Q: The target is histone deacetylase complex subunit SAP18 from Drosophila melanogaster.

Target sequence: MANVESMIVEEKTQVKQIDREKTCPMLLRVFCSTGRHHSVSEYMFGNVPTNELQIYTWQDATLHELTSLVRDVNPDTRKKGTYFDFAVVYPNFRSNHFQMREIGVTCTGQKGIDDNKTLAQAKFSIGDFLDISITPPNRLPPTARRQRPY

Starting minibinder: SLKRRLKKKYKAKLMEVLKTAPLEDIWSKLIKILRGFIKEIRAAFGGPSPASKRAAKEVLEAIKAEIHREVSDPKKLELVDAAIYYGIKAA

Predicted structure:
């Protein structure tokens, strides 16, 4: 799957320093699901998935910071090894449909390459949604996960 | 009561900003007022505590509800909601 957003990530000039005391945060409408993202069809016709999480933050917020904000309000996600797969849900005004673009992955208790990626670098716009696929730590027996058949 | 007096005092301060300040200045003025609220309610409880945090949240939610009944401008309401969100987190 070609990821057009990878070229956007390589543009590192768009994050200005934000004085958070002088700049009003934007509302992030966040929708979490276990092990998968929601279908874009759940965002059609003025609908959104259930259990909306509302976070106020700024364009310079990183995926690491966003992970912490989700953990603050969702204790089930605090366990080390939990993966957060972030996607932006945005409108395609030409097709009158929403589209989804994955923007990065974080893991609780581990440093990751996407940790410092900002919402600005991900091209998040006011009015977009944030869809997060949360995968709990791997509980599979070693035979299912890492053992090769002989 | 303390909560009732603080609600009235700080709602009035927030409403004055909403009525008189330019839109670009509202956020910074709201968060300055809410810092004052947090400082005052903590002092009344003898410092930060679970009780002062619960009281702060209760008062700020009540203020938010009252402002929503009195203000119709959606941009001003977004600023209030954001400011109260951070006030509750700071409590």
């Amino acid at each position: 799957m070609a990821n057009v957003e990878s070229m956007i990530v390589e543009e590192k000039t768009q994050v200005k320093q934000i004085d958070r005391e002088k700049t009003c945060p934007m509302l992030l409408r966040v929708f979490c699901s276990t092990g998968r993202h929601h279908s874009v069809s759940e965002y059609m016709f003025g609908n959104v998935p259930t259990n909306e999480l509302q976070i106020y933050t700024w364009q310079d917020a990183t995926l690491h910071e966003l992970t912490s904000l989700v953990r603050d309000v969702n204790p089930d996600t605090r366990k080390k090894g939990t993966y957060f797969d972030f996607a932006v849900v945005y409108p395609n005004f030409r097709s009158n449909h929403f589209q989804m673009r994955e923007i990065g992955v974080t893991c609780t208790g581990q440093k990751g390459i996407d940790d410092n990626k900002t919402l600005a670098q991900a091209k998040f716009s006011i009015g977009d949604f944030l869809d997060i696929s949360i995968t709990p730590p791997n509980r599979l027996p070693p035979t299912a996960r890492r053992q090769r058949p002989y | 009561s303390l909560k009732r007096r603080l609600k009235k005092k700080y709602k009035a301060k927030l409403m004055e900003v909403l009525k008189t300040a330019p839109l670009e200045d509202i956020w910074s003025k709201l968060i300055k007022i809410l810092r004052g609220f947090i400082k005052e309610i903590r002092a009344a409880f003898g410092g930060p505590s679970p009780a002062s945090k619960r009281a702060a949240k209760e008062v700020l939610e009540a203020i938010k509800a009252e402002i929503h009944r009195e203000v119709s401008d959606p941009k001003k309401l977004e600023l209030v909601d954001a400011a109260i969100y951070y006030g509750i987190k700071a409590a």

A: Every structure described here, and every gain, loss or lack of change, is computed rather than measured.

Q: What happens when the binder takes two mutations, arginine 35 to lysine and tyrosine 85 to phenylalanine?

A: The predicted effect is neutral, so the starting design remains the parent. In the second helix, Lys35 preserves arginine's salt bridge to target Glu21. In the fourth, Phe85 keeps tyrosine's contacts with target Ile55 and Tyr56 and adds Leu69. Binder Asp81 also meets target Tyr56, yet these additions bring no net benefit.

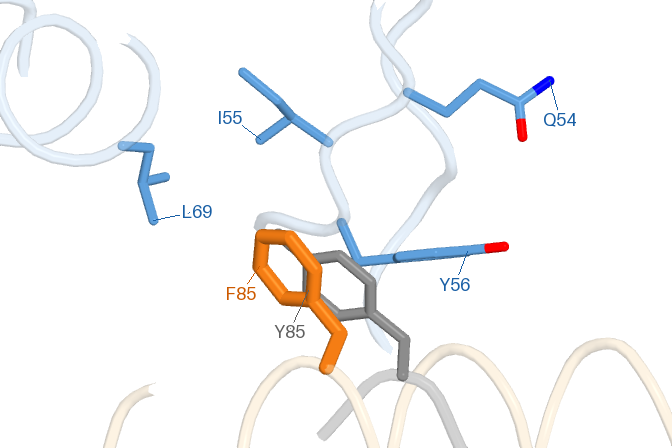
Tyrosine 85 to phenylalanine, with the old side chain gray, the new one orange, and target Gln54, Ile55, Tyr56 and Leu69 blue. The close-ups each come from a single predicted structure, whose polar contacts are dashed; the text follows the consensus of the predictions, so the two can differ.

Q: And tyrosine 85 to phenylalanine alone?

A: This variant is favored by the calculation and becomes the parent. The ring again reaches target Leu69 as well as Ile55 and Tyr56. Removing the hydroxyl probably suits this largely nonpolar patch, where a polar group is costly to bury.

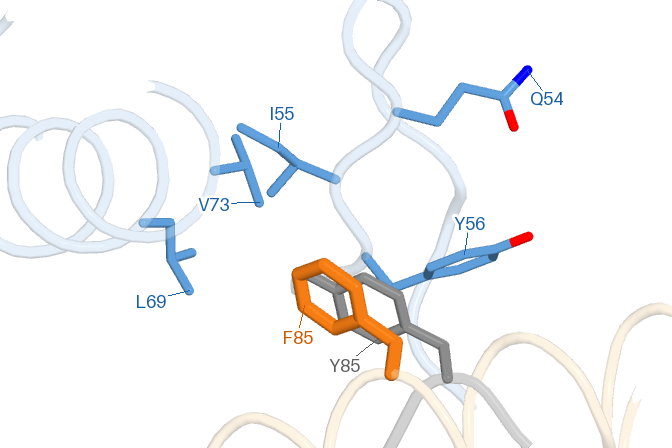
Tyrosine 85 to phenylalanine, beside target Ile55, Tyr56, Leu69 and Val73.

Q: What about tryptophan 27 to isoleucine with phenylalanine 85 to leucine?

A: The modelled interaction gets much weaker, and the binder has no reliable placement. In the parent, Trp27 of the second helix lies against target loop residues Lys22 through Pro25 and Trp58, and hydrogen-bonds to the backbone of Arg20 and Thr23. Smaller side chains may fill both aromatic sites poorly, but neither mutation can be singled out.

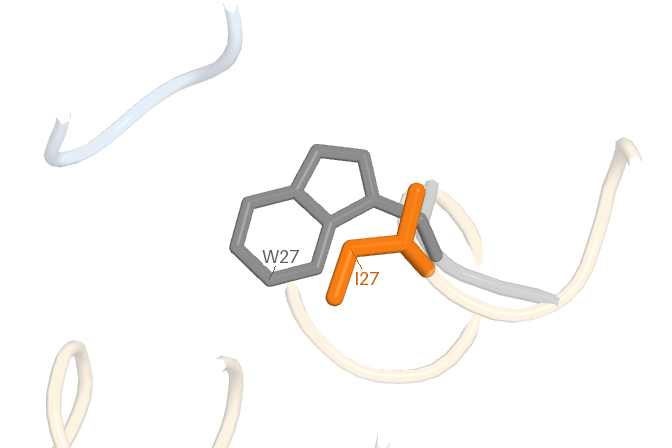
Tryptophan 27 to isoleucine, with the old binder overlaid on the new pose and no target residue near enough to draw.

Q: How does tryptophan 27 to tyrosine fare?

A: It is predicted to bind more weakly. Tyr27 still touches target Thr23, Cys24 and Pro25, but loses the backbone hydrogen bonds and the contacts with Lys22 and Trp58. In this parent, the larger indole seems to fit the loop better, and Trp27 stays.

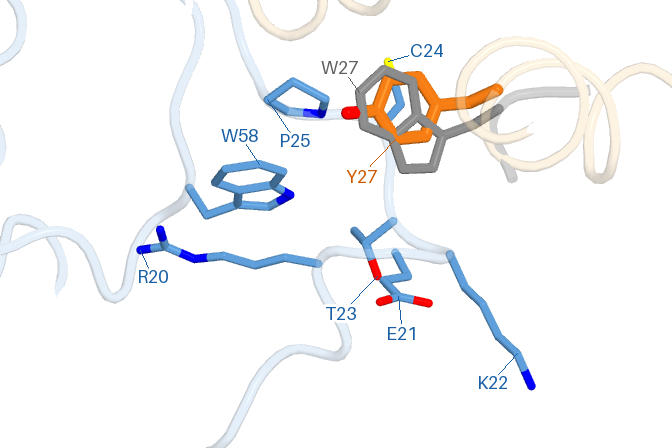
Tryptophan 27 to tyrosine, with target Arg20 through Pro25 and Trp58.

Q: What does isoleucine 31 to tyrosine do?

A: The predicted effect is negative, so Ile31 is kept. Either side chain rests against target Glu21, and with tyrosine, binder Trp27 gains a hydrogen bond to that residue's backbone. However, binder Arg35 loses its salt bridge and binder Tyr86 loses its hold on target Tyr56. The bulkier ring may shift how the helices sit.

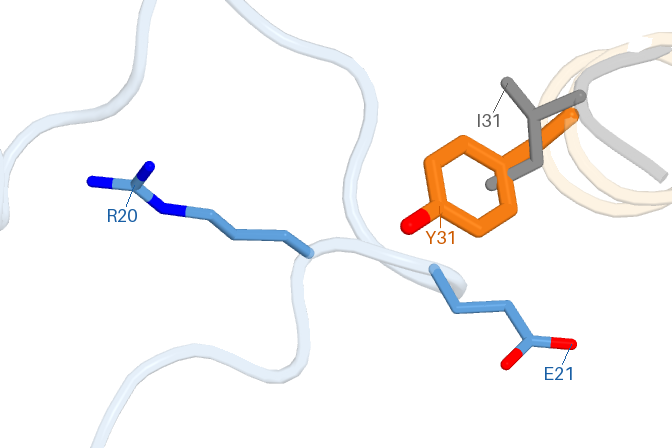
Isoleucine 31 to tyrosine, next to target Arg20 and Glu21.

Q: Suppose tryptophan 27 to tyrosine and isoleucine 31 to tyrosine come together?

A: The pair is strongly disfavored by the calculation and is dropped. No dependable binding arrangement emerges, so there are no new contacts to interpret. Each mutation is unfavorable alone, and their effects plausibly compound, since they sit one helical turn apart facing the same target loop.

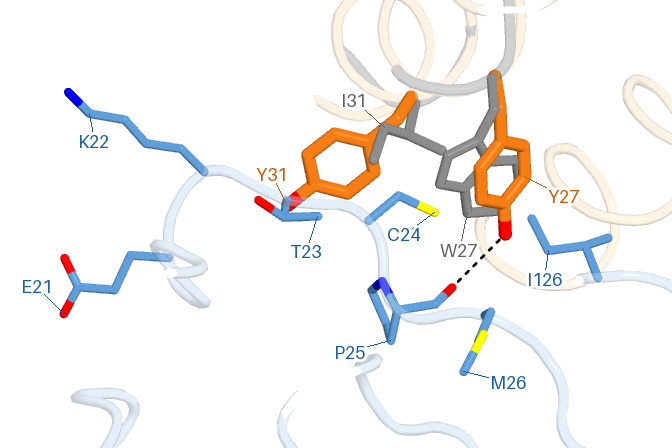
Tryptophan 27 to tyrosine and isoleucine 31 to tyrosine, with the old binder overlaid on the new pose near target Glu21 through Met26 and Ile126.

Q: What comes of tyrosine 86 to phenylalanine, in the fourth helix?

A: The modelled interaction gets weaker, and the parent stands. Phe86 keeps contact with target Tyr56 and Trp58 and adds Pro25, but lacks the hydroxyl that hydrogen-bonds to the Tyr56 backbone. Binder Lys89 also loses its salt bridge to target Asp72, and binder Ile31 leaves target Glu21. Any of these losses may contribute.

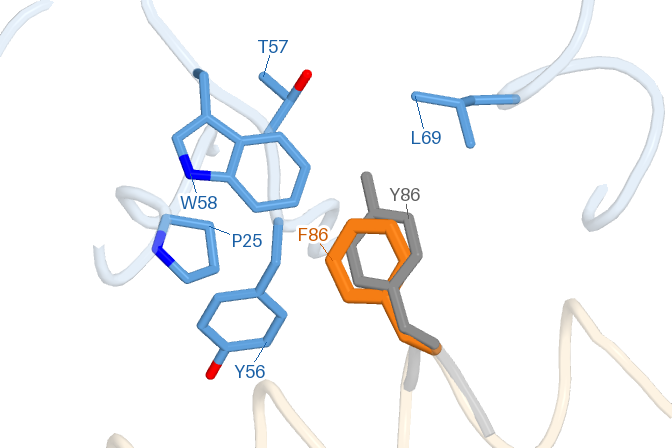
Tyrosine 86 to phenylalanine, among target Pro25, Tyr56 and Trp58.

Q: And phenylalanine 85 to asparagine?

A: This variant is predicted to bind far more weakly, with no trustworthy docked position, so Phe85 remains. A small polar amide is probably a poor substitute for a ring covering target Ile55, Tyr56 and Leu69. That agrees with the preference for phenylalanine over tyrosine here.

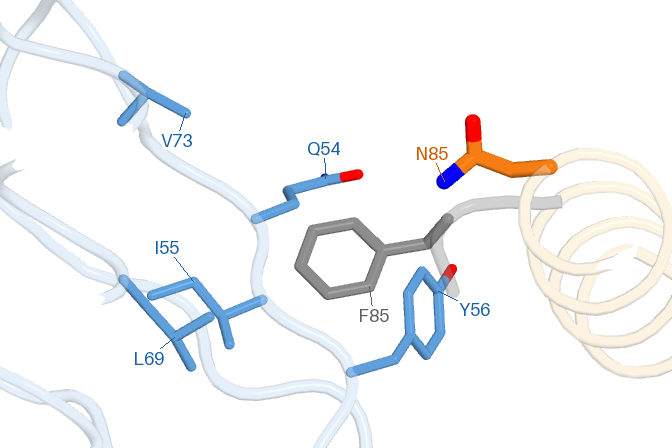
Phenylalanine 85 to asparagine, with target Ile55, Tyr56, Leu69 and Val73.

Q: How about serine 28 to proline with tyrosine 86 to isoleucine?

A: The predicted effect is positive, and both mutations enter the parent. Ser28 only grazes target Glu21, and Pro28 brushes Glu21 and Lys22. Ile86 keeps target Trp58 but gives up both the packing and the hydrogen bond with Tyr56, while binder Ile31 loses target Glu21. These contacts do not explain the gain, and neither mutation can take sole credit.

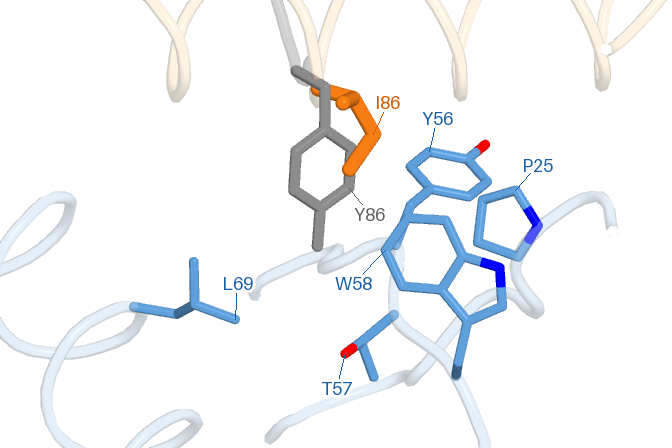
Tyrosine 86 to isoleucine, near target Pro25, Tyr56 and Trp58.

Q: What follows from glutamate 78 to glutamine?

A: Predicted binding is essentially unchanged, so Glu78 stays. Glutamate leans on target Tyr56, whereas glutamine hardly reaches it, and binder Lys89 slips away from target Leu69. The charge at this fourth-helix position appears to matter little.

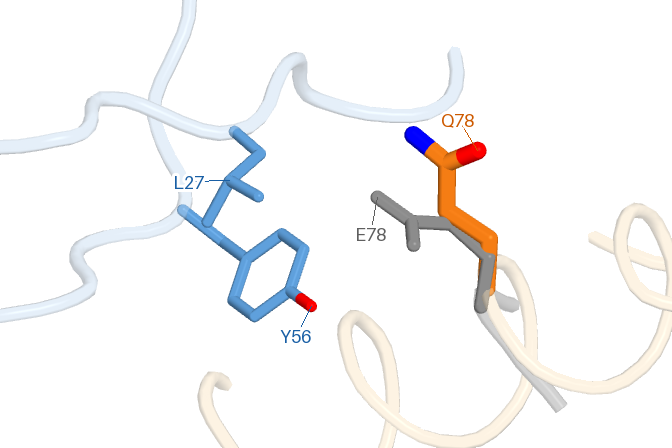
Glutamate 78 to glutamine, beside target Leu27 and Tyr56.

Q: What about arginine 35 to lysine with leucine 79 to isoleucine?

A: The calculation slightly favors this variant, which becomes the parent. Lys35 maintains the salt bridge to target Glu21, and Ile79 sits against target Cys24 as leucine does. Both swaps conserve the chemistry, and the contacts leave the small gain unexplained.

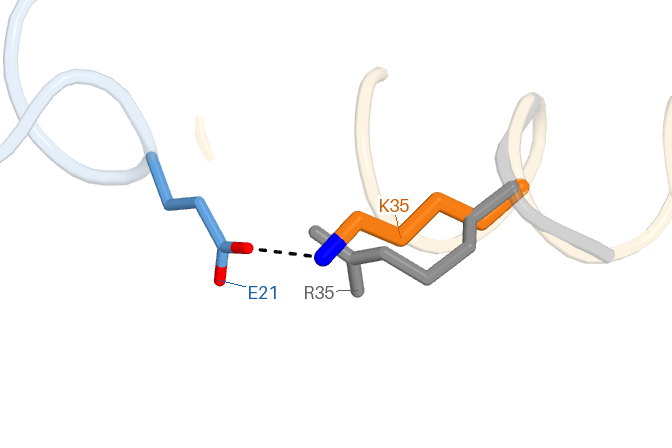
Arginine 35 to lysine, with target Glu21.

Q: How does tryptophan 27 to tyrosine fare alongside alanine 62 to aspartate?

A: The modelled interaction stays about the same, and neither mutation is kept. Tyr27 loses the backbone hydrogen bonds and target Trp58, but this time covers Lys22 through Pro25. Binder Ile86 gains target Pro25, while binder Lys89 loses target Leu69. Position 62, in the third helix, makes no lasting target contact either way. Tyrosine's cost may therefore depend on its surroundings, or Asp62 may offset it.

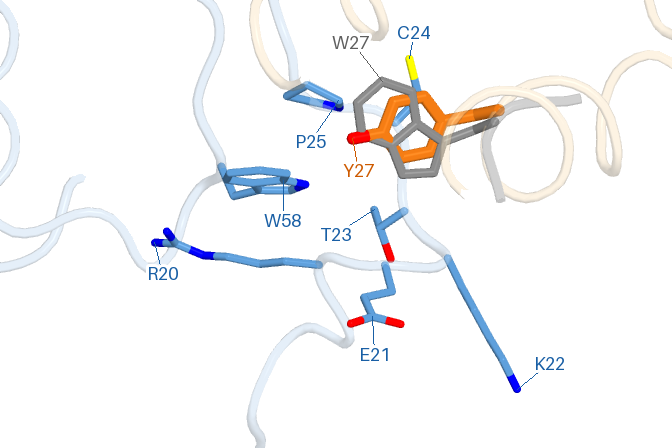
Tryptophan 27 to tyrosine, alongside target Arg20 through Pro25 and Trp58.

Q: And glutamate 78 to isoleucine with alanine 82 to tryptophan?

A: The predicted effect is strongly negative, leaving the binder's position uncertain, and the parent is retained. There, Glu78 touches target Tyr56, and Ala82 nestles against target Pro25 and Tyr56. Tryptophan may be too large for alanine's space, although its effect cannot be separated from that of Ile78.

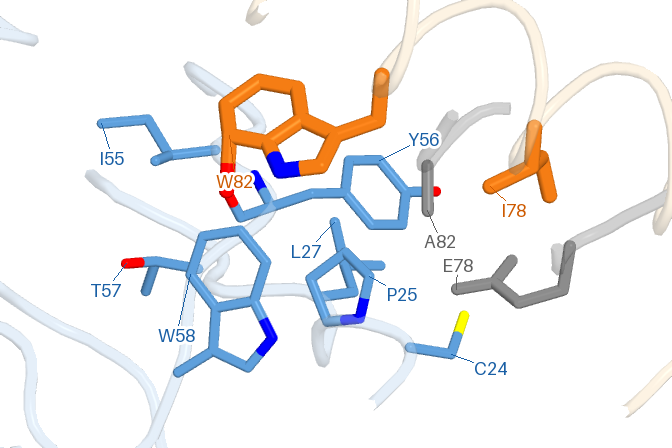
Alanine 82 to tryptophan and glutamate 78 to isoleucine, with target Cys24, Pro25, Leu27, Tyr56 and Trp58.

Q: What does lysine 89 to valine do?

A: It is predicted to bind more tightly and is carried forward. Val89, near the end of the fourth helix, keeps lysine's contact with target Leu69. The salt bridge to target Asp72 passes to binder Lys53 in the third helix. A compact nonpolar residue probably suits Leu69, while the aspartate still has a charged partner.

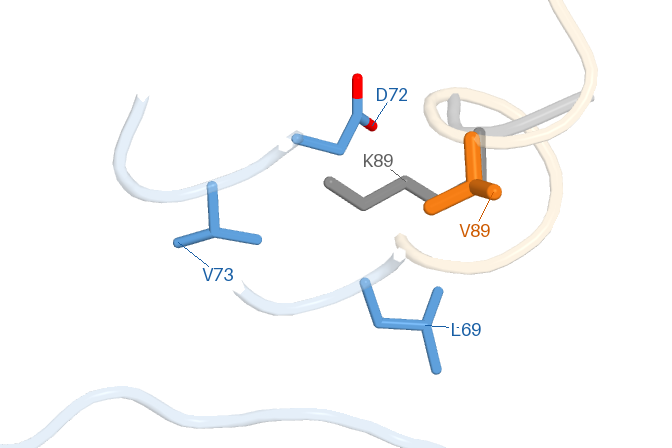
Lysine 89 to valine, near target Leu69, Asp72 and Val73.

Q: Which design comes out best overall?

A: The Val89 variant, which is predicted to bind far more tightly than the start. It also carries Pro28, Lys35, Ile79, Phe85 and Ile86.

Final sequence: SLKRRLKKKYKAKLMEVLKTAPLEDIWPKLIKILKGFIKEIRAAFGGPSPASKRAAKEVLEAIKAEIHREVSDPKKLEIVDAAIFIGIVAA

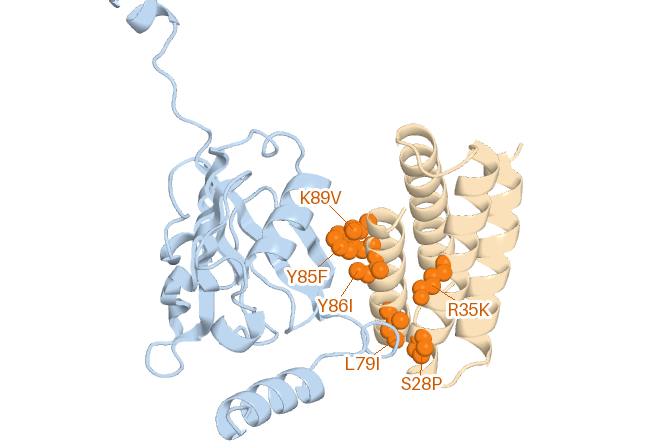
The whole final complex, with the target pale blue, the binder pale orange, and side chains that differ from the start as orange spheres.

Q: What does this target want from a binder?

A: The predictions favor a mostly nonpolar face built around two binder rings. Phe85 covers target Ile55, Tyr56, Leu69 and Val73. Trp27 lies along the target's Arg20 to Pro25 loop and hydrogen-bonds to its backbone, with tyrosine tolerated in only one setting.

Around them, the favored design uses aliphatic side chains: Ile79 on target Cys24, Ala82 on target Pro25 and Tyr56, Ile86 on target Trp58, and Val89 on target Leu69. Positive residues at binder positions 35 and 53 pair with target Glu21 and Asp72.

The calculations argue against a polar residue at 85, tyrosine at 31, phenylalanine in place of tyrosine at 86, shrinking both main rings together and, less certainly, bulk at 82.